# Mutational analysis of an antibody Fv designed against Trm112

Target, multifunctional methyltransferase subunit Trm112: MKLVTANFLTCAVKGCKTSSASFPLHFQDAELELEELDFQPEFIRNIIPRVDWDGLRVTANELGFSNLPEKKPEGEALNDEQTLKDLHRLLLETHVIEGKLVCGNCGHEYLIKEGIANFLLPSHLGLGLPDRIYIVAC

Starting Fv: VH: EVQLLESGGGLVQPGGSLRLSCAASGFTLSNRSMTWVRQAPGKGLEWVSSISGRSGSTYYADSVKGRFTISRDNSKNTLYLQMNSLRAEDTAVYYCAKIGRTFGSKKSSTLWGRGTLVTVSS VL: DIQMTQSPSSLSASVGDRVTITCRASQSISGWLNWYQQKPGKAPKLLIYAASRLQSGVPSRFSGSGSGTDFTLTISSLQPEDFATYYCQQIETKPFTFGQGTKLEIK

Predicted starting complex, target first:
């Protein structure tokens, strides 16, 4: 599961959709894999406006990444090649292949096996958050 | 139980070829970077080759580029190292390893095999 | 490639001594460093991962510290079973290179 995908996930339990503690989901027992990709600066420029930056900072810190600025890069900051490369590494090249996602509100655990979070099956897709996308397991 | 088991080592003449196998059990090789590491007698650990998990991108030490080929067969859950044009300096114990990053856990996912000896001698 | 330099290359010490081994990376690896112990005829044994995390089943006398380019493995009170060769390895980026090793011998 790409790290960017986690930024678009929230707890699927009905009572959690009204709680601020239902996002971000928190990684535990994570095994990370880095998969190098050709640099995609335009993809990063296009996705960053849709990212919840505060949530990404929490997730990145939990996974041992500490280089994120306090403010979301905007405007001219999105032209800085090093900023784009750092975000590319974090969002697109960082995969969680084993572990679990834990809701901060209800404590429900979503297992990640072989890079796929269990609650993301197409038959179980919830459409309750207009500014979030429930991601189908790849 | 998770394990890596190397096989295919032996005695070979200079210029010869050998294929090493590494059978994984208890986990799937797909989606994971796999690595060959060697250690010549009385010497340190030397990275030889890696294959990326999902992309299958391959990486080689300069000393083996053009002679060695890393590959895997996901249906057999087995990693391979094809070694061609072998030289005396390729004599080593060859280890198969899964070397990964772990966070938020009390146990790393890093795993090493027992090694297999390759001797290149006339 | 990221070069890893260990110091010292060899060390003589007595049981009960505090031992420090250092590892320096040629560029930042954040905290993505493993420490291994290796005894003759055996595969490397993971001691420390993520620079400072103790692997399950490893005695608490082993500890790791550091971030960026400078890292340290410490044995707080050396035991007879700790005489071995120690390696650092960076896992920030491929190739995952090793230090040259530190041989720890009984004095």
């Amino acid at each position: 599961m790409k790290l960017v995908t986690a930024n678009f996930l929230t707890c699927a339990v009905k009572g959690c959709k009204t709680s601020s503690a239902s996002f971000p989901l928190h990684f535990q027992d994570a095994e990370l894999e880095l998969e190098e990709l050709d640099f995609q600066p335009e993809f990063i420029r296009n996705i960053i406006p849709r990212v919840d930056w505060d949530g990404l900072r929490v997730t990145a810190n939990e996974l041992g990444f500490s280089n994120l600025p306090e403010k979301k890069p905007e405007g001219e900051a999105l032209n800085d090649e090093q900023t784009l490369k750092d975000l590319h590494r974090l969002l697109l090249e960082t995969h969680v292949i084993e572990g679990k996602l834990v809701c901060g509100n209800c404590g429900h655990e979503y297992l990640i096996k072989e890079g796929i979070a269990n609650f993301l099956l197409p038959s179980h897709l919830g459409l309750g958050l207009p500014d979030r996308i429930y991601i189908v397991a790849c | 139980e998770v394990q890596l088991l190397e096989s295919g080592g032996g005695l070979v003449q200079p210029g010869g070829s050998l294929r090493l196998s590494c059978a994984a059990s208890g986990f799937t090789l797909s989606n994971r970077s796999m690595t060959w590491v060697r250690q010549a007698p009385g010497k340190g650990l030397e990275w030889v080759s890696s294959i990326s998990g999902r992309s299958g991108s391959t990486y080689y030490a300069d000393s083996v580029k053009g002679r060695f080929t890393i590959s895997r067969d996901n249906s057999k859950n087995t990693l391979y190292l094809q070694m061609n044009s072998l030289r005396a300096e390729d004599t080593a114990v060859y280890y198969c390893a899964k070397i990964g990053r772990t966070f938020g856990s009390k146990k790393s996912s890093t795993l090493w095999g027992r090694g297999t000896l390759v001797t290149v001698s006339s | 490639d990221i070069q890893m330099t260990q110091s010292p290359s060899s060390l003589s010490a007595s049981v009960g001594d505090r031992v420090t081994i250092t590892c320096r990376a040629s560029q930042s690896i954040s905290g993505w460093l493993n420490w291994y112990q290796q005894k003759p005829g055996k595969a490397p044994k993971l001691l420390i991962y993520a620079a400072s995390r103790l692997q399950s089943g490893v005695p608490s006398r082993f500890s790791g510290s550091g971030s960026g380019t400078d890292f340290t493995l410490t044995i707080s009170s050396l035991q007879p079973e700790d005489f071995a060769t120690y390696y650092c390895q960076q896992i920030e980026t491929k190739p995952f290179t090793f230090g040259q090793g530190t041989k720890l011998e009984i004095k």

The site centred on an acidic stretch of strand and loop from Asp29 to Glu36, which includes Leu32 and Leu34. Around it lay a helix end and loop (Glu62 to Asn67), helical Arg89, a strand bearing His95, Ile97 and Glu98, and Glu114 in a loop.

All structures and binding outcomes were computed, not measured. Each variant was compared with the parent, the best design up to that point. Numbering is sequential along each chain, and residues without a VH or VL label belong to the target.

## VH N31S and VH S55G

VH Asn31 (CDR-H1) hydrogen-bonded to the Glu114 backbone, while VH Ser55 (CDR-H2) bonded to Glu35 through both backbone and side chain. With both mutations introduced, predicted affinity held steady, and the parent was retained. VH Ser31 still bonded to Glu114, VH Gly55 kept the backbone bond, and VH Ser52 gained a bond to Glu35, possibly replacing the lost hydroxyl.

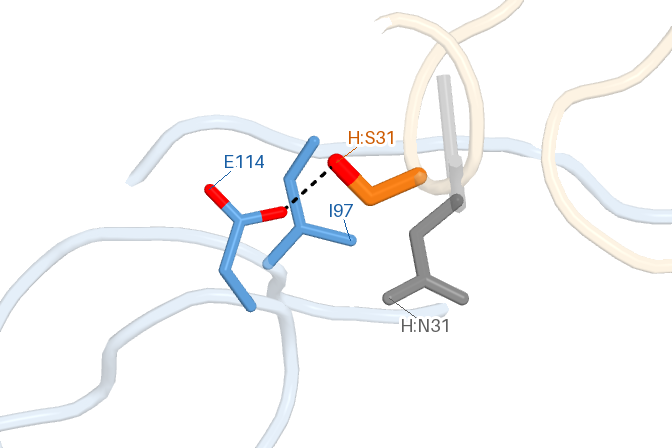
VH N31S beside Ile97 and Glu114, with the old side chain gray, the new one orange and target residues blue. Each close-up shows one of several predicted models, with close polar atoms joined by dashes; only those that persist from model to model count as bonds in the text.

## VH R32S and VL K94I

VH Arg32 (CDR-H1) formed salt bridges with Glu31, Glu98 and Glu114 and lay against Ile97. VL Lys94 (CDR-L3) paired with Glu36. Introducing the two mutations lowered predicted affinity, and they were discarded. VH Ser32 made no stable contact, and VL Ile94 only grazed Glu36. Removing positive charge opposite an acidic surface was a plausible cause, though neither mutation was isolated.

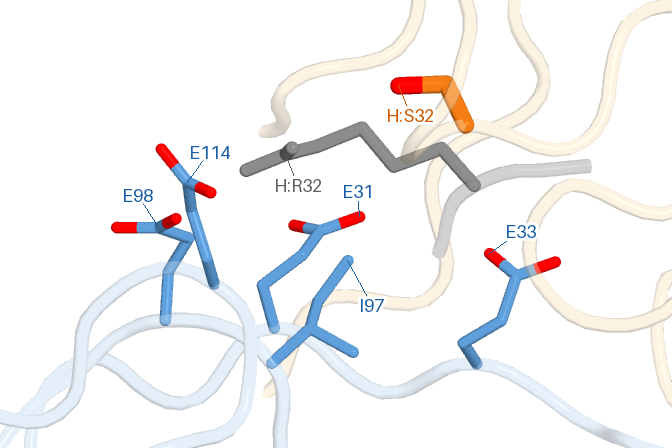
VH R32S with Glu31, Glu33, Ile97, Glu98 and Glu114.

## VL W32F and VL K94R

VL Trp32 (CDR-L1) only brushed Leu32 and Leu63, and VL Lys94 bridged to Glu36. The binder with both mutations was expected to bind more avidly and became the parent. VL Phe32 settled against Gly64 and Phe65, while VL Arg94 kept the salt bridge and added a hydrogen bond to the Leu34 backbone. Either a better-fitting ring or arginine's extra hydrogen-bond donors could have been responsible.

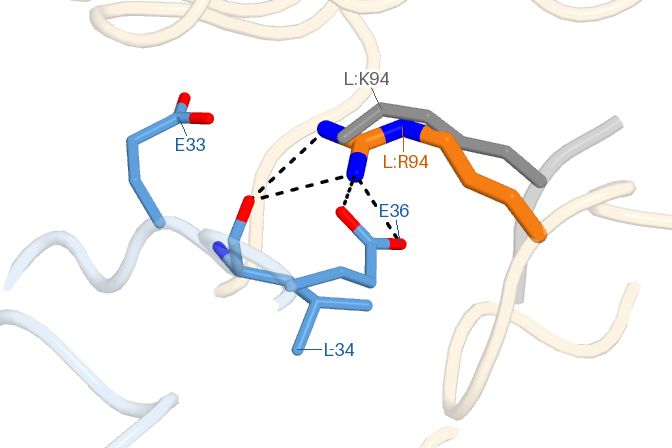
VL K94R with Glu33, Leu34 and Glu36.

## VH R32F and VL F32L

VH Arg32 engaged Ile97 and the nearby glutamates, and VL Phe32 rested on Gly64 and Phe65. The pair proved a heavy loss for predicted binding and was dropped. VH Phe32 lay against Glu31 and Glu98 without offering a countercharge, VL Leu32 had no lasting contact, and VH Gly53 and VH Arg54 lost their hold on Glu35. Losses on both chains may have contributed.

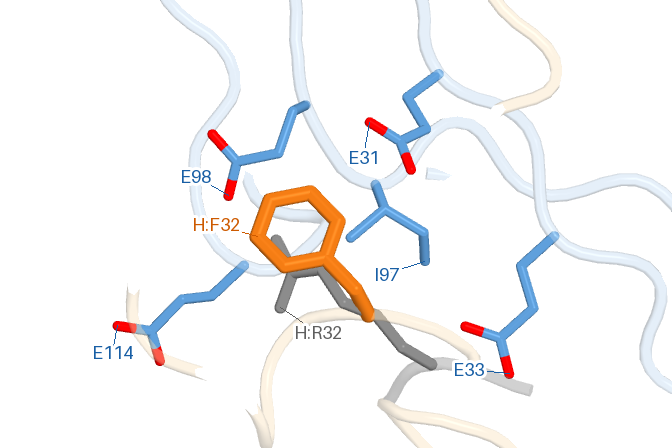
VH R32F with Glu31, Glu33, Ile97, Glu98 and Glu114.

## VH R32K and VH S52R

VH Arg32 bridged to Glu31, Glu98 and Glu114, whereas VH Ser52 (CDR-H2) scarcely reached Glu35. For this variant, computed binding went down sharply, so the parent stood. VH Lys32 paired only with Glu98. VH Arg52 contacted Glu35 and bridged to Glu36, but VH Gly53 and VH Arg54 lost their backbone bonds to Glu35, suggesting that its bulk displaced the loop.

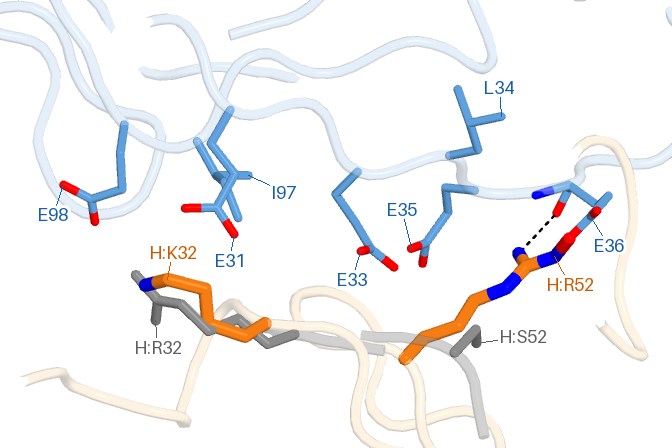
VH R32K and VH S52R with Glu31, Glu33 to Glu36, Ile97 and Glu98.

## VL E92F

VL Glu92 (CDR-L3) held Arg89 through a salt bridge and a backbone hydrogen bond. With E92F introduced, predicted affinity rose, and the variant became the parent. VL Phe92 kept the backbone bond and packed against Phe65 and Arg89. VH Arg101 and VH Thr102 gained bonds to Glu31 as VH Arg32 released it. Aromatic packing apparently outweighed the salt bridge, and shedding a negative charge may also have suited this acidic site.

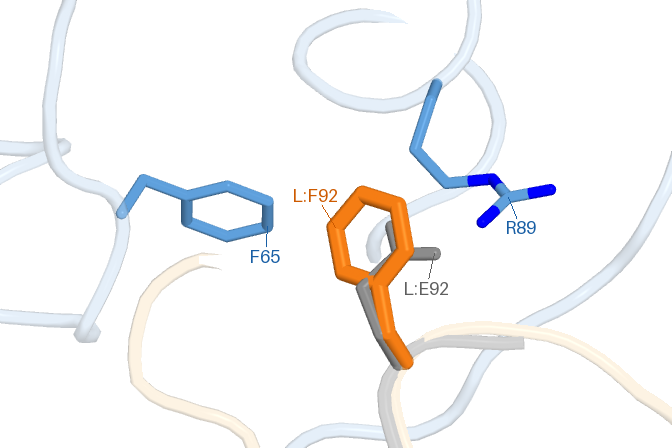
VL E92F with Phe65 and Arg89.

## VH Y59F and VL R94S

VH Tyr59 (CDR-H2) hydrogen-bonded to Glu36, and VL Arg94 engaged both Glu36 and the Leu34 backbone. Introducing these mutations left predicted affinity about the same, and neither was kept. VH Phe59 only skimmed Glu36 and VL Ser94 made no stable contact, but VL Thr93 picked up a bond to Glu36. The original contacts therefore appeared replaceable.

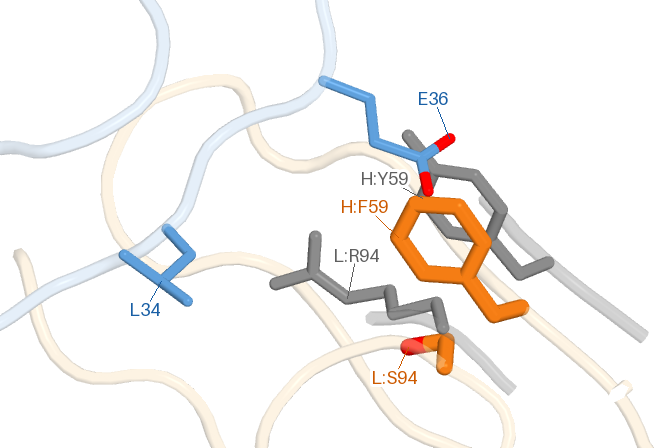
VL R94S and VH Y59F with Leu34 and Glu36.

## VH F103L and VL S30E

VH Phe103 (CDR-H3) lay against Leu32, Leu63 and Gly64 and shared a backbone bond with Ala30. VL Ser30 (CDR-L1) touched Phe65 and bonded to the Ser66 backbone. The double mutant was expected to bind less avidly than the parent and was rejected. VH Leu103 lost Leu32 and Ala30, VL Glu30 made only glancing contacts, and CDR-H3 lost bonds to Asp29 and Glu31. The smaller hydrophobe, the added charge or both may have loosened the fit.

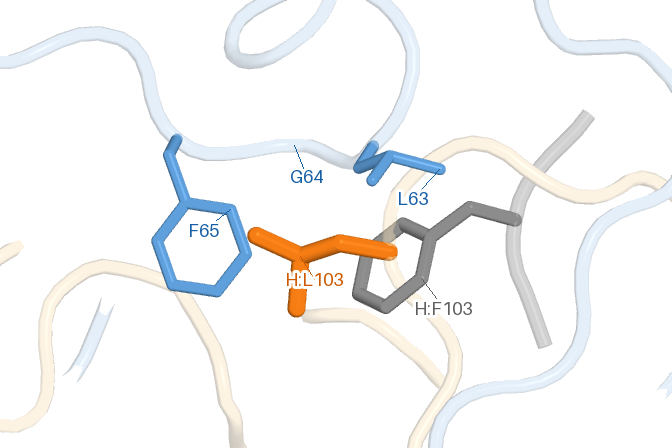
VH F103L with Leu63, Gly64 and Phe65, the old binder superposed on the new pose.

## VH R32K and VL R94P

VH Arg32 now contacted Ile97 and Glu98, and VL Arg94 still held Leu34 and Glu36. This pair was neutral for predicted binding and was not adopted. Both new residues were only marginally in contact, while VH Ser33 and VH Ser52 gained bonds to Glu33 and Glu35. Tolerance of VH Lys32 here pointed to VH S52R as the likelier cause of the earlier drop, although the parents differed.

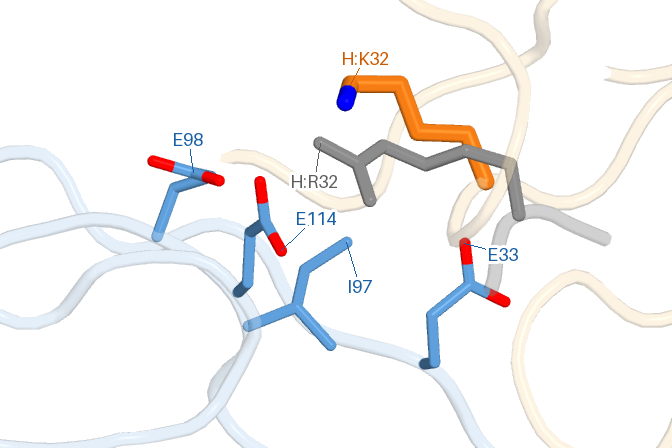
VH R32K with Glu33, Ile97, Glu98 and Glu114.

## VH S55R

VH Ser55 bonded to Glu35 through its backbone and hydroxyl. For S55R, computed binding stayed level, and the parent was retained. VH Arg55 kept the backbone bond and lay along Glu35 and Leu37 without forming a salt bridge. Extra positive charge was apparently not sufficient in itself.

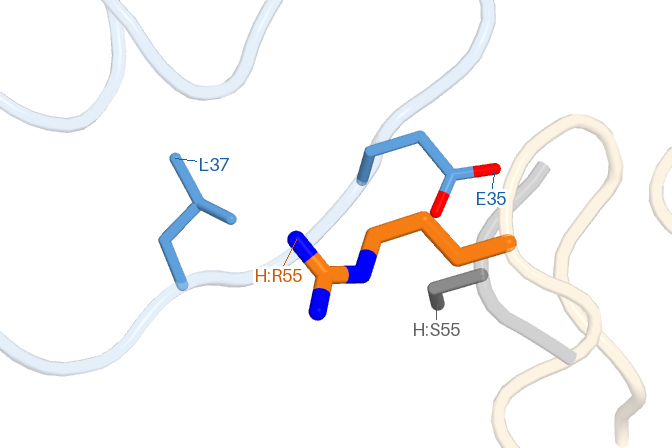
VH S55R with Glu35 and Leu37.

## VH R101E

VH Arg101 (CDR-H3) made backbone bonds to Glu31 and Leu32 and leaned against Leu32. With R101E introduced, predicted affinity fell steeply, and the mutation was discarded. VH Glu101 kept only the backbone bond to Leu32, and VH Thr102 and VH Ser109 lost their bonds to Glu31. A shorter, negative side chain probably both packed poorly and was repelled by the acidic strand.

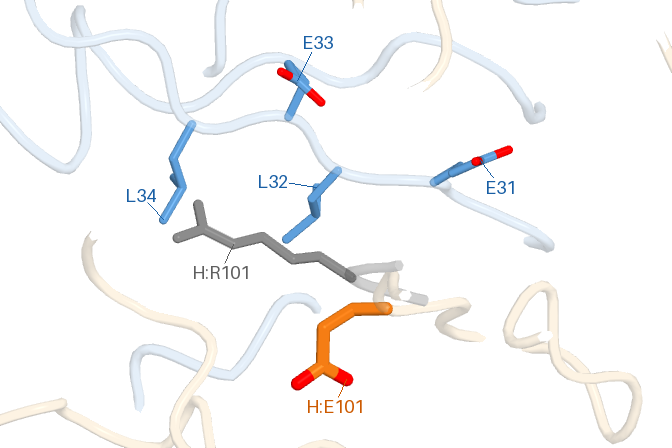
VH R101E with Glu31, Leu32, Glu33 and Leu34.

## VL F96Y

VL Phe96 (CDR-L3) had no persistent contact with the target. Introducing F96Y kept predicted affinity about where it was, and the parent remained. VL Tyr96 just reached Leu34, and its hydroxyl found no target partner, consistent with a peripheral position.

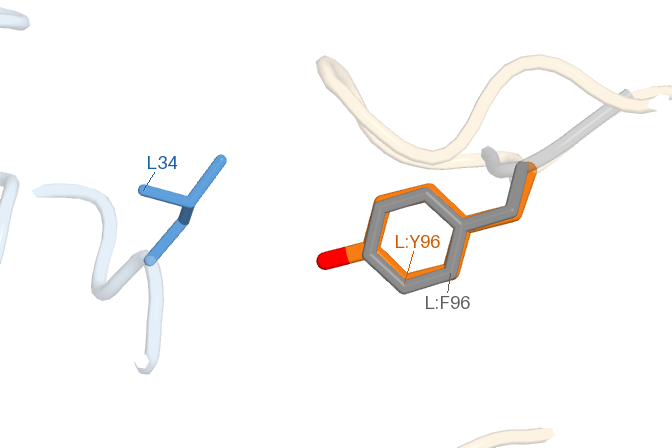
VL F96Y with Leu34.

## VH R101Y and VL R94E

VH Arg101 held Glu31 and Leu32, and VL Arg94 held Leu34 and Glu36. The binder with both mutations was expected to bind less avidly and was set aside. VH Tyr101 retained Leu32 and reached Leu63, including a bond to its backbone, but lost Glu31. VL Glu94 had no stable contact. Both mutations removed positive charge and one put an acid near Glu36, so electrostatics offered a likely explanation.

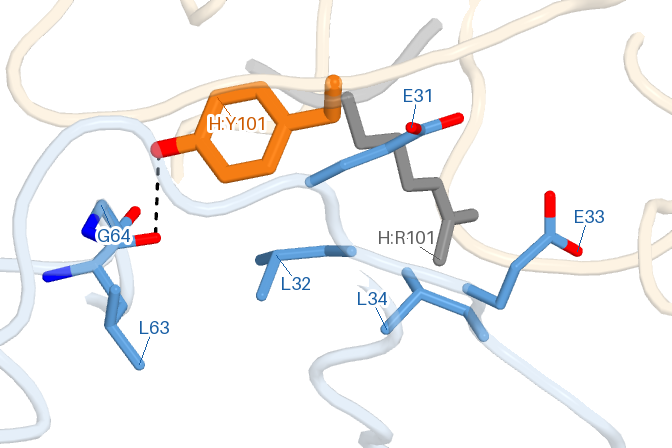
VH R101Y with Glu31 to Leu34, Leu63 and Gly64.

## VH S30R and VL F32I

VH Ser30 (CDR-H1) made no lasting contact, whereas VL Phe32 covered Leu32, Gly64 and Phe65. The pair was a loss for predicted binding and was dropped. VH Arg30 only grazed Glu114, VL Ile32 kept Phe65 alone, and CDR-H3 lost bonds to Asp29 and Glu31. A branched side chain probably could not span the surface that the ring had covered, though this mutation was not isolated.

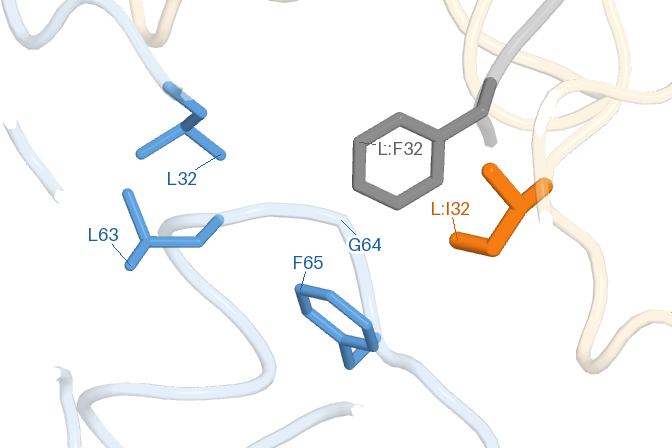
VL F32I with Leu32, Leu63, Gly64 and Phe65.

## VH G104N and VL S30N

VH Gly104 (CDR-H3) shared a backbone bond with Asp29, and VL Ser30 contacted Phe65 and the Ser66 backbone. For this variant, computed binding went up, and it became the parent. Both asparagines preserved those contacts, VH Asn104 added a bond to the Phe27 backbone, and VL Phe32 extended to Leu34. The new bond may have anchored CDR-H3, but the gain could not be assigned to one mutation.

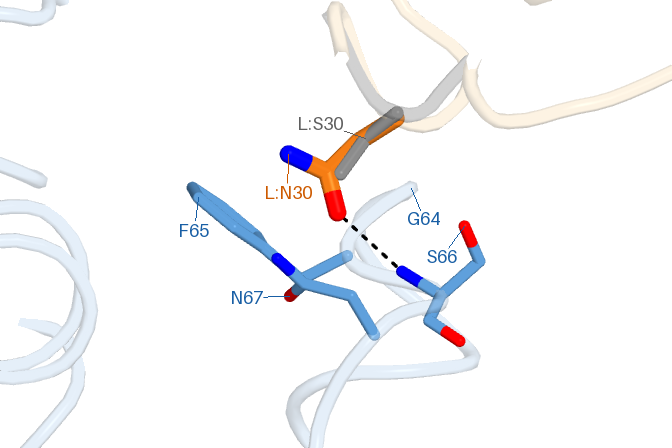
VL S30N with Gly64, Phe65, Ser66 and Asn67.

## VH R54A and VL F32L

VH Arg54 (CDR-H2) made a backbone bond to Glu35 and lay against Glu35 and His95. VL Phe32 covered Leu32, Leu34, Gly64 and Phe65. With both mutations introduced, predicted affinity fell sharply, and the parent stood. VH Ala54 kept only the backbone bond, and VL Leu32 only Phe65. Every variant with an aliphatic residue at VL 32 had fared worse, implicating loss of the ring, although each carried a second mutation.

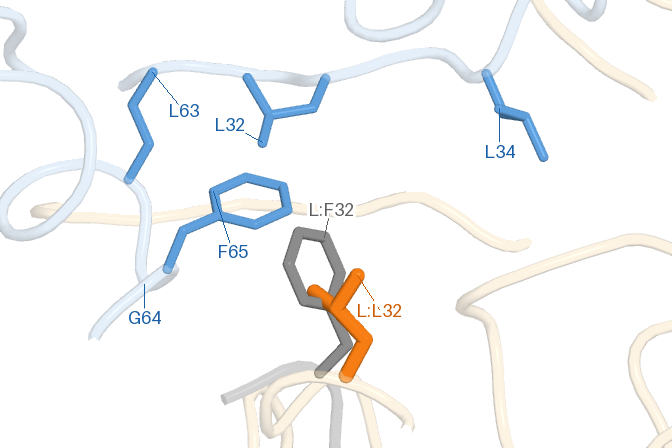
VL F32L with Leu32, Leu34, Leu63, Gly64 and Phe65.

## VH R54P

VH Arg54 contacted Glu35 and His95 as before. Introducing R54P left predicted affinity essentially unchanged, and it was not adopted. VH Pro54, which lacks a backbone NH, lost the bond to Glu35 but nestled against Glu33 and Glu35. Arginine thus seemed dispensable here, further implicating VL F32L in the preceding loss.

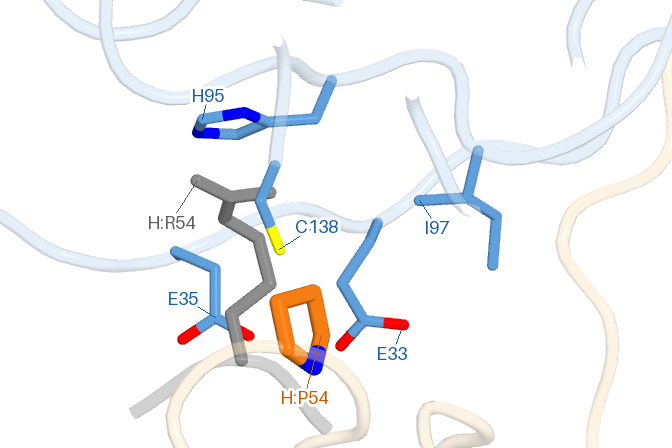
VH R54P with Glu33, Glu35, His95, Ile97 and Cys138.

## Final design and requirements of the site

The best design carried VH G104N with VL S30N, W32F, E92F and K94R, and was predicted to bind far better than the starting Fv.

Final Fv: VH: EVQLLESGGGLVQPGGSLRLSCAASGFTLSNRSMTWVRQAPGKGLEWVSSISGRSGSTYYADSVKGRFTISRDNSKNTLYLQMNSLRAEDTAVYYCAKIGRTFNSKKSSTLWGRGTLVTVSS VL: DIQMTQSPSSLSASVGDRVTITCRASQSINGFLNWYQQKPGKAPKLLIYAASRLQSGVPSRFSGSGSGTDFTLTISSLQPEDFATYYCQQIFTRPFTFGQGTKLEIK

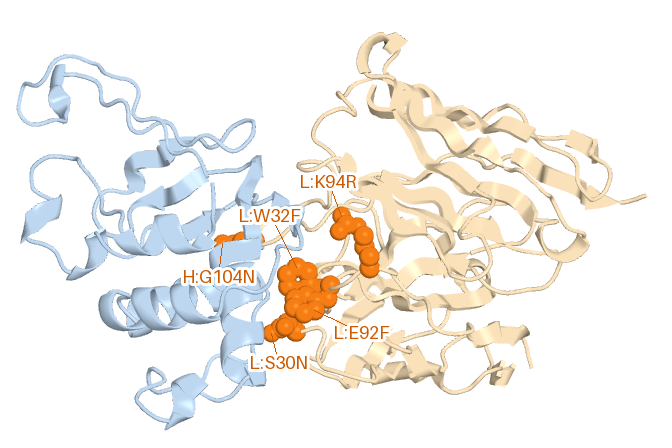
The final complex, with the target pale blue, the binder pale orange and side chains that differ from the start as orange spheres.

The predictions favored a CDR-H3 laid along the target from Phe27 to Leu34, held largely by backbone hydrogen bonds. Arginine was the preferred residue at VH 101, and asparagine at VH 104 was part of an improving pair, as was asparagine at VL 30. They also favored phenylalanines at VL 32, VL 92 and VH 103, covering the patch formed by Leu32, Leu34, Leu63, Gly64 and Phe65. Of these, only VL Phe92 was tested alone.

Around the edge, a basic residue at VH 32 suited Glu98, and a small one at VH 52 suited Glu35. VH 54, VH 55, VH 59, VL 94 and VL 96 accepted some substitutions without a predicted gain or loss.

The predictions argued against acidic residues, most clearly at VH 101 and, in paired mutations, at VL 30 and VL 94. They also disfavored aliphatic replacements at VL 32 or VH 103, and bulk at VH 52. Overall, they favored aromatic packing and backbone pairing over simply adding positive charge.